Side-chain changes in a nanobody designed against the NrdR ATP-cone domain

The target is the ATP-cone domain of the transcriptional repressor NrdR from Limosilactobacillus reuteri subsp. reuteri.

Target sequence: LLVIKKDGTRQEFSRQKILNGIVRSAEKRPVSMERLTKIADKVEKQIRSIGESEVSSQIIGKFVMNELKGVDEIAYIRFASVYRQFKDVDA

Starting nanobody, numbered sequentially along the chain: EVQLVESGGGQVETGGSLRLSCQASGSTDDVEFVAWFRQRPGKEREFVATIRVSRGTTTYGSSVKGRFTISRDNAKSTVYLQMNSLKPEDTAVYYCYALVDFRGSWGQGTQVTVSS

Predicted structure:
């Protein structure tokens, strides 16, 4: 499963990179590591359920933002501010 | 599309105060959050404060809590950042950020310089 970055390059999908971005966005927020891990797992399931061999980083970002919005508003805002079309979850 | 223009930056001595303004225009009806971020020299942009437009609820970054106040003037579509007890480490370019349905818009930034 490949992720198509904004600049057109491709990387292998990494759940850990998604989790790292989520954890950074939730730094110093009252959200447990278990809850952040569940977000990453849910996002991975959503991505794999598309059934494609390649997915855009934009779609991944939207899945993450949708989950974060329901968990912690500051983490959501911080993620959105960094993740936009210029950065992926691992940047 | 939302356009944002910051103003109110400048030079101030340690312990002083400044008030930044962020004027929003365009399709502002659906804005969920307006936030301030800042970028210190050589550092990444960091979250400063946010206000939730629908409820007026405010939240602050730990380094500014108790010193900065974010507020909104409903009649002018303007968000303010009142910065009190300024320190040299508050020196940065301050950016306004508006978030609409998972999409963000940035202002151009306004420089704040706090001299010792």
């Amino acid at each position: 499963l490949l992720v198509i970055k904004k600049d057109g390059t491709r990387q292998e999908f990494s759940r850990q990179k998604i989790l790292n971005g989520i954890v950074r966005s939730a730094e110093k927020r009252p959200v447990s590591m278990e809850r952040l891990t569940k977000i990453a797992d849910k996002v991975e399931k959503q991505i794999r359920s598309i059934g494609e061999s390649e997915v855009s980083s934009q779609i991944i970002g939207k899945f993450v933002m949708n989950e974060l919005k329901g968990v912690d508003e500051i983490a959501y805002i911080r993620f959105a501010s960094v993740y936009r079309q210029f950065k992926d979850v691992d940047a | 599309e939302v356009q944002l223009v910051e103003s109110g930056g400048g030079q101030v001595e340690t312990g002083g105060s400044l008030r930044l303004s962020c004027q929003a225009s365009g399709s502002t009806d659906d804005v969920e959050f307006v936030a301030w971020f800042r970028q210190r020299p050589g550092k990444e942009r960091e979250f400063v404060a946010t206000i939730r437009v629908s409820r007026g609820t405010t939240t602050y970054g730990s380094s500014v809590k108790g010193r900065f106040t974010i507020s909104r003037d409903n009649a002018k579509s303007t968000v303010y950042l009142q910065m009190n007890s300024l320190k040299p480490e508050d020196t940065a370019v301050y950016y306004c950020y508006a978030l609409v349905d998972f999409r963000g818009s940035w202002g151009q930034g306004t420089q704040v310089t706090v001299s010792s």

All structures and effects on binding here come from a prediction model, so they are plausible guesses rather than measurements.

The first variant changes the binder's A to L at position 35 and R to A at position 52. A35 grazes target I77, while R52, in CDR2, lies against target E73 and forms a salt bridge with it. The pair is computed to be strongly unfavorable, and the binder cannot be placed reliably. Losing the charge pair or crowding I77 could each be responsible.

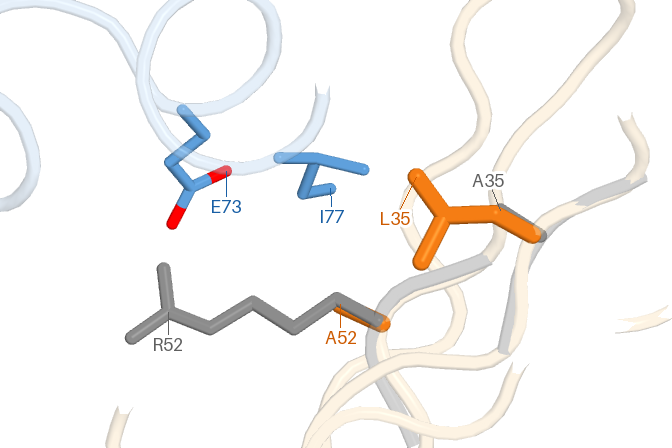
R to A at 52 and A to L at 35, overlaid on the parent pose near target E73 and I77, with old side chains gray, new ones orange and target residues blue. Each close-up shows one of several predicted models, with close polar atoms joined by dashes; the description keeps to bonds found in a majority of the models.

Next comes F to Y at position 102, in CDR3, where the phenylalanine rests against target M65, N66 and Y76. This is computed to be neutral, and the parent sequence, the best design so far, is unchanged. Tyrosine keeps those contacts and adds a hydrogen bond to N66, which brings no evident gain here.

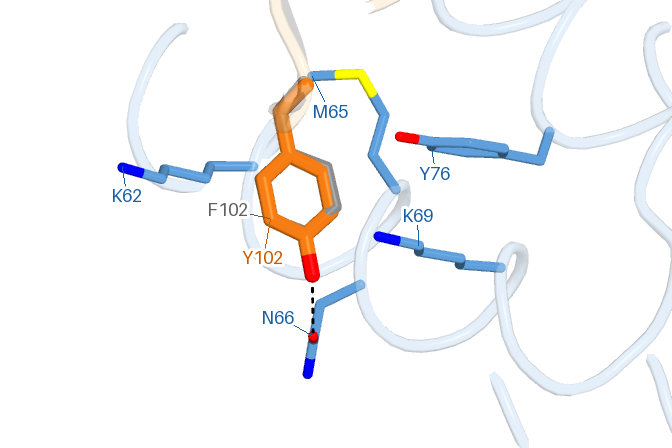
F to Y at 102, with target M65, N66 and Y76.

The same F to Y at position 102 is then combined with Y to T at position 97. Binder Y97 touches target I77 and S81 and hydrogen-bonds to the backbone of A80 and S81. The result is computed to be strongly unfavorable, with no dependable binding geometry. Since the change at 102 is neutral alone, the likely cause is threonine, which may be too short to reach the target backbone.

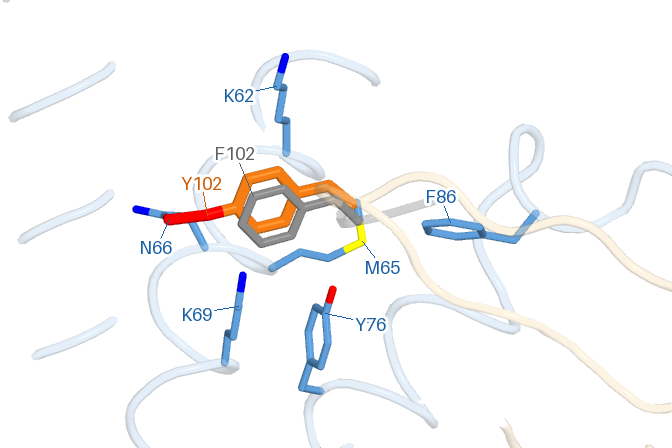
F to Y at 102, near target M65, N66, Y76 and F86.

Y to D at position 97 replaces that same ring, beside target I77, A80 and S81, with a short acidic group. On its own, this is computed to be highly unfavorable. The new contacts are uncertain, but aspartate probably gives up the ring's packing and puts a charge where water has little access.

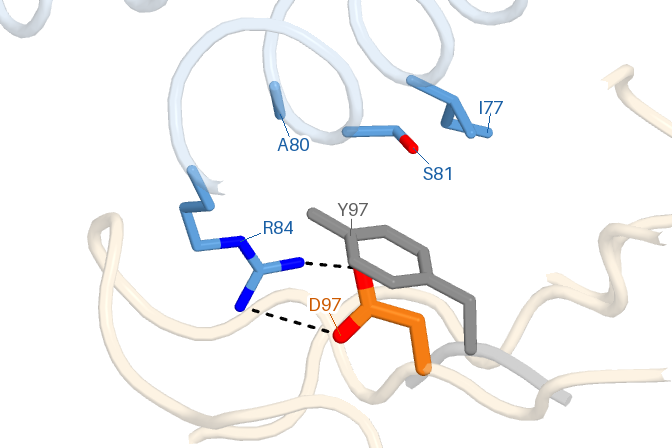
Y to D at 97, with target I77, A80 and S81.

Another variant has T to D at position 50 and L to D at position 99. Binder T50 touches target I77, and L99 sits against target Y76, I77 and A80. It is computed to be very unfavorable and yields no trustworthy complex. This largely nonpolar helix face probably suits carboxylates poorly, though the two changes cannot be separated.

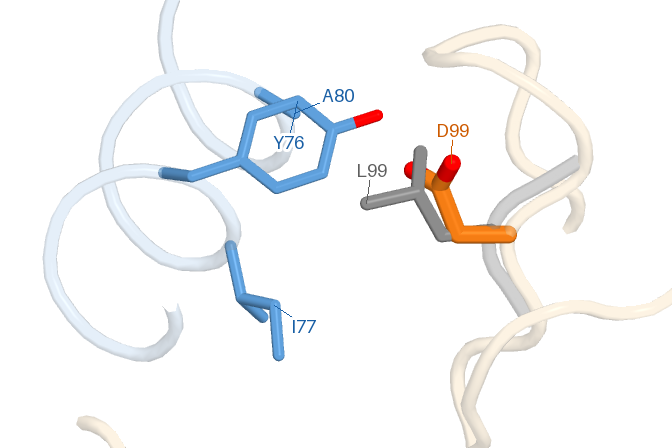
L to D at 99, overlaid on the parent pose beside target Y76, I77 and A80.

T to M at position 50 with Y to I at position 97 alters two neighbors of target I77, the second also bonded to the target backbone. The combination is computed to be unfavorable, and the binder's placement is uncertain. Nonpolar character alone seems insufficient, perhaps because an isoleucine side chain cannot make tyrosine's hydrogen bonds.

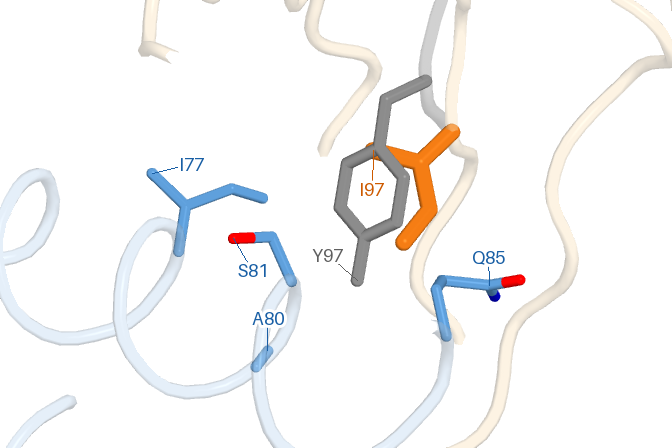
Y to I at 97, with target I77, A80 and S81.

A to L at position 35 returns alongside Y to R at position 97. The alanine lightly touches target I77, and the tyrosine meets I77, A80 and S81. This is computed to be strongly unfavorable, leaving no reliable pose. Arginine is long and donates hydrogen bonds, but its charge may fit badly here, and the leucine may also contribute.

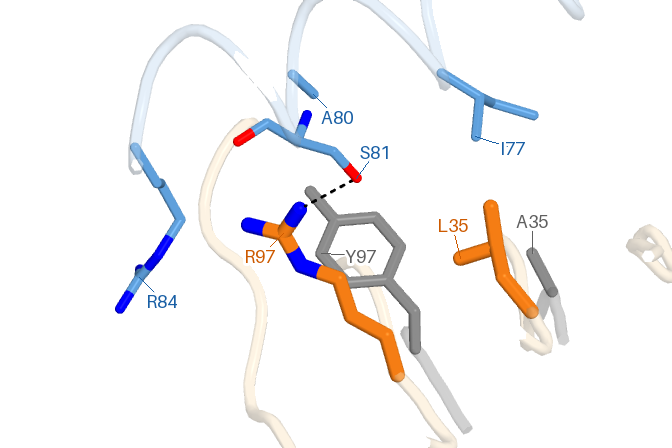
Y to R at 97 and A to L at 35, with target I77, A80 and S81.

The next changes are E to Y at position 32 and T to S at position 50. Binder E32, in CDR1, forms a salt bridge with target K69 and a hydrogen bond with target Y76, while T50 contacts target I77. Together they are computed to be highly unfavorable. No clear arrangement emerges, so poor accommodation of the bulky ring at 32 is only a possibility.

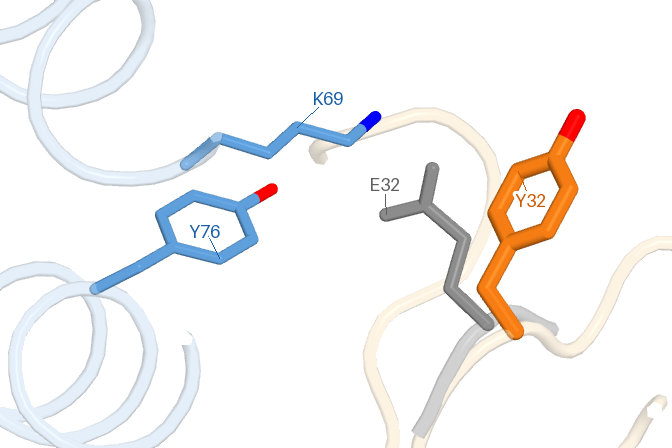
E to Y at 32, overlaid on the parent pose near target K69 and Y76.

Y to K at position 97 exchanges the ring contacting target I77, A80 and S81 for a flexible, positive chain. It is computed to be strongly unfavorable, again without a credible complex. With both charges faring badly as single changes, the site appears to prefer tyrosine's neutral ring and hydroxyl.

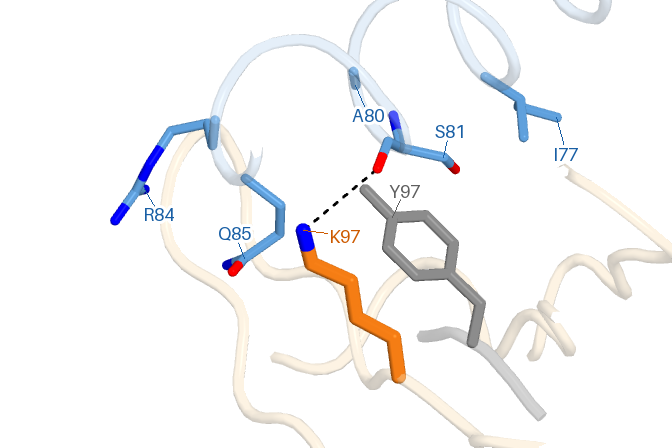
Y to K at 97, with target I77, A80, S81 and R84.

E to G at position 32 removes the side chain that pairs with target K69 and bonds to Y76. The effect is computed to be neutral, so the starting design remains the parent sequence. Glycine makes no lasting contact, but binder D101 gains a backbone hydrogen bond to target Y76. Either this compensates, or the glutamate contributes little.

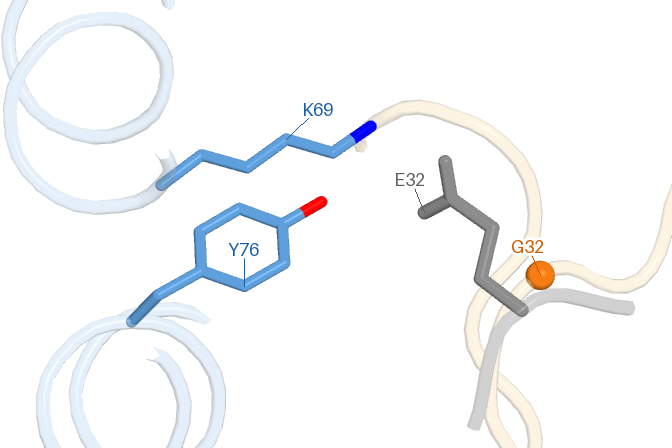
E to G at 32, with target K69 and Y76.

V to I at position 31 is paired with F to T at position 102. V31 has no persistent target contact, whereas F102 lies against target M65, N66 and Y76. The variant is computed to be favorable and becomes the parent sequence. The binder shifts: T102 and G104 make backbone hydrogen bonds to target R84, and F47 reaches target I77. Meanwhile, binder F33 loses target E73, Y97 loses target I77 and its bond to S81, and R52 approaches the like-charged target K69. The new bonds may explain the gain, but I31, though still out of contact, could help by shaping its loop.

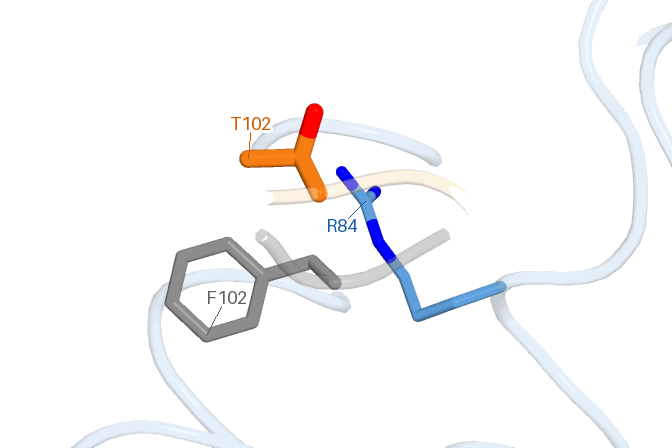
F to T at 102 near target R84, with the old binder overlaid on the new pose.

On this parent, R to K at position 52 accompanies G to R at position 104. R52 touches target K69 and forms a salt bridge with E73, and G104 bonds backbone to backbone with target R84 and F86. This is computed to be very unfavorable, with no well-defined pose. Such close backbone contact may leave no room for arginine, although the lysine could also be costly.

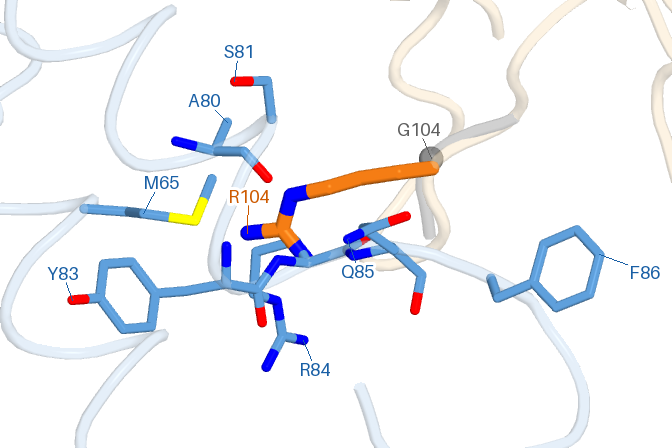
G to R at 104, overlaid on the parent pose near target R84 and F86.

F to M at position 33 and Y to Q at position 97 replace two aromatic residues. F33 contacts target Y76 and I77, while Y97 touches target S81 and bonds to the A80 backbone. The pair is computed to be strongly unfavorable, and its contacts cannot be assigned. Flexible chains probably substitute poorly for flat rings against this helix.

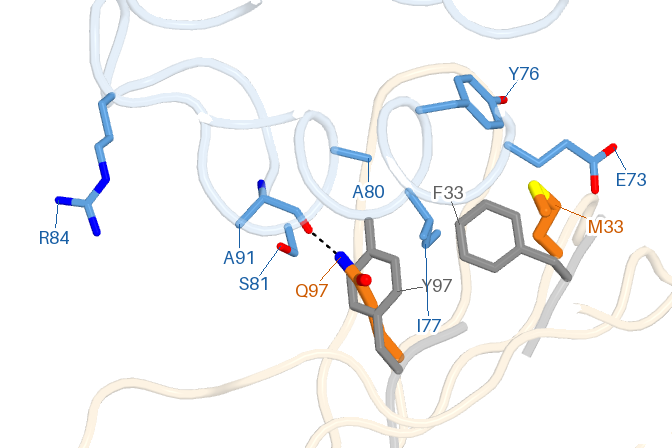
Y to Q at 97 and F to M at 33, with target Y76, I77, A80 and S81.

The following variant has T to I at position 28 and T to S at position 50. T28 makes no stable target contact, and T50 leans on target I77. It is computed to be favorable, and both changes enter the parent sequence. I28 stays out of contact, and S50 only brushes target E73 and I77. Binder T102 gains target M65, and the like-charge encounter between R52 and target K69 disappears, while the hydrogen bonds from E32 to target Y76 and G104 to target R84 are lost. Reduced repulsion may help, but the contacts do not clearly explain the gain or single out either change.

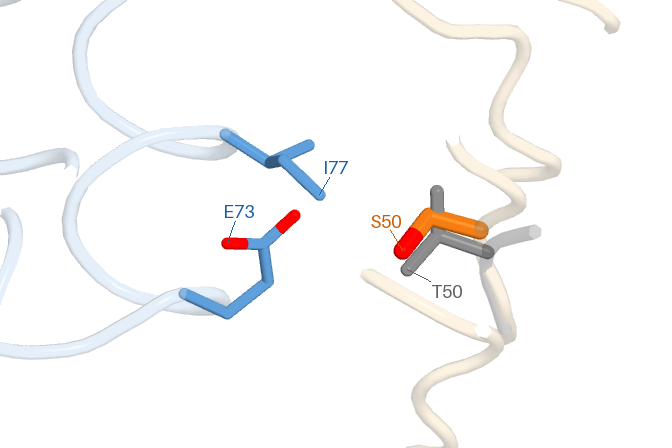
T to S at 50, with target E73 and I77.

T to Y at position 102 enlarges a residue that now touches target K62 and M65. This is computed to be favorable and is carried forward. Tyrosine keeps both contacts, lies against target N66 and hydrogen-bonds to it, while binder L99 gains target M65. Fuller coverage of this helix is the likely benefit. Tyrosine is no better than phenylalanine in the starting design, so its value seems to depend on what it replaces and on the surrounding pose.

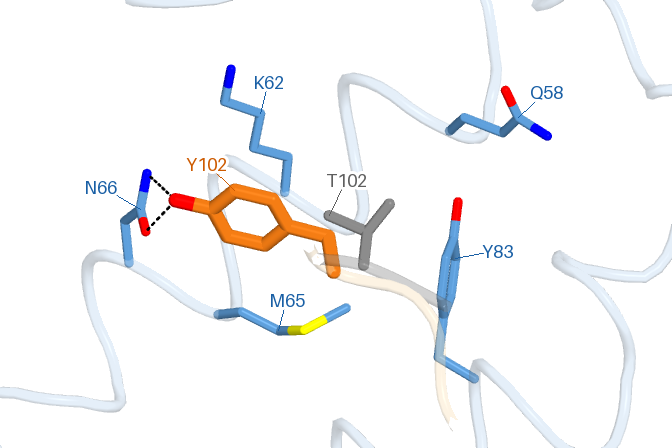
T to Y at 102, with target K62, M65 and N66.

R to K at position 52 is next joined by Y to P at position 102. R52 now touches target K69, bonds to its backbone and pairs with E73, while Y102 covers target K62, M65 and N66. The variant is computed to be highly unfavorable. Lysine retains only the salt bridge, and proline instead touches target Q58, with a backbone hydrogen bond to R84. Binder E32 regains its bond to target Y76, apparently too little to offset the losses.

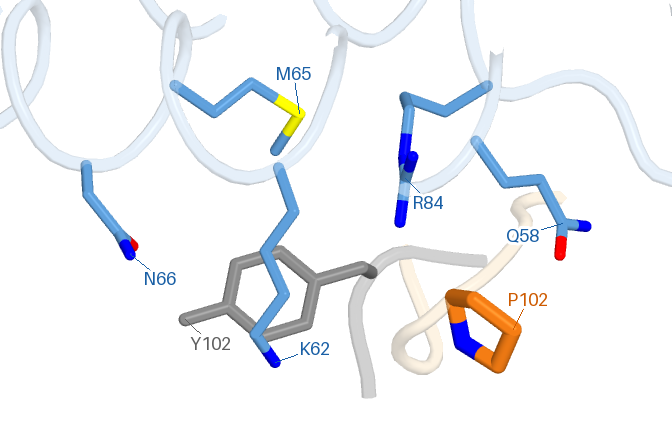
Y to P at 102, with target Q58, K62, M65, N66 and R84.

R to K at position 52 with Y to W at position 102 alters the same contacts, at target K69 and E73 and at K62, M65 and N66. It is computed to be unfavorable. Lysine again keeps only the salt bridge, and tryptophan preserves the packing without the N66 hydrogen bond. Binder T59 loses target E73, and L99 loses target M65. The milder penalty suggests that tryptophan fits better than proline, but lysine's own cost is unknown.

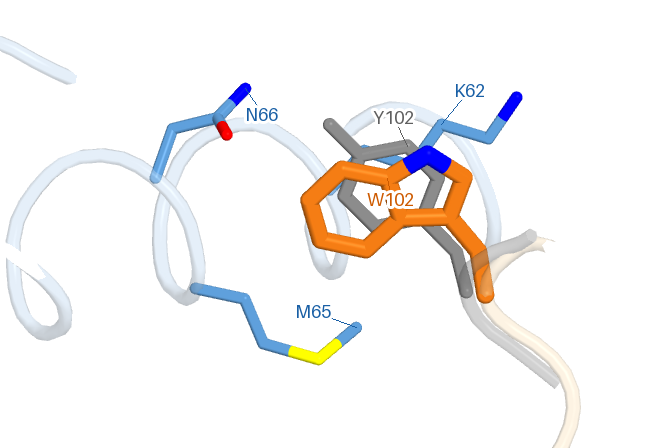
Y to W at 102, with target K62, M65 and N66.

G to L at position 104 adds a side chain where the parent has no lasting target contact. The change is computed to be strongly unfavorable. Leucine reaches target S81, but binder W106 loses that contact and L99 loses target M65 and A80. The added bulk probably displaces more useful neighbors.

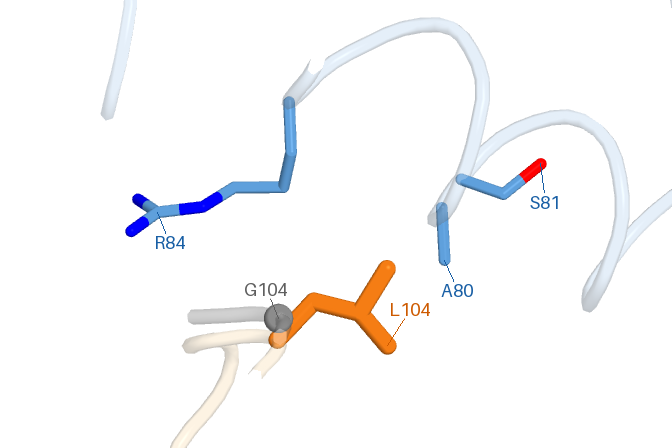
G to L at 104, with target A80, S81 and R84.

The best design carries T to I at position 28, V to I at position 31, T to S at position 50 and F to Y at position 102. It is computed to be far more favorable than the start, with a confidently predicted interface.

Final sequence: EVQLVESGGGQVETGGSLRLSCQASGSIDDIEFVAWFRQRPGKEREFVASIRVSRGTTTYGSSVKGRFTISRDNAKSTVYLQMNSLKPEDTAVYYCYALVDYRGSWGQGTQVTVSS

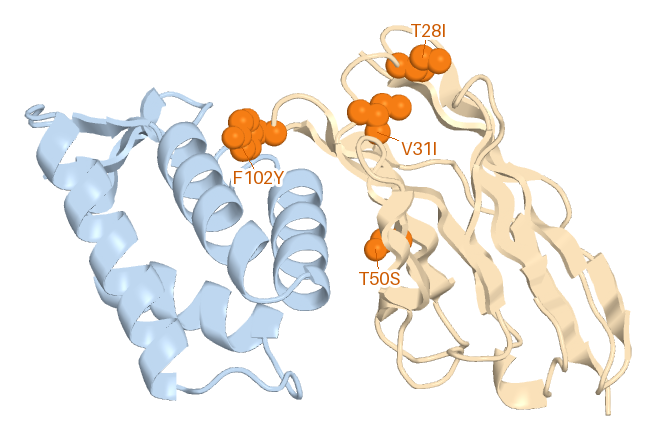
The final complex, with the target pale blue, the binder pale orange and side chains that differ from the start as orange spheres.

The predictions favor a mostly aromatic and nonpolar surface over target I74, Y76, I77, A80 and S81, supplied by binder F33, Y97 and L99 and framework residues F37, F47 and W106. Tyrosine at 97, bonded to the target's A80 backbone, is the clearest preference, since every variant replacing it is computed to be unfavorable. Around this core, the predictions favor keeping arginine at 52 for target K69 and E73, and tyrosine at 102 for target K62, M65 and N66. A small serine at 50 and isoleucines at 28 and 31 are supported only in combinations, and the salt bridge from E32 appears dispensable in the starting design. The predictions argue against charge at 97 and bulk at 104 and, less certainly because the changes come in pairs, against acids at 50 and 99, tyrosine at 32, leucine at 35 and proline at 102.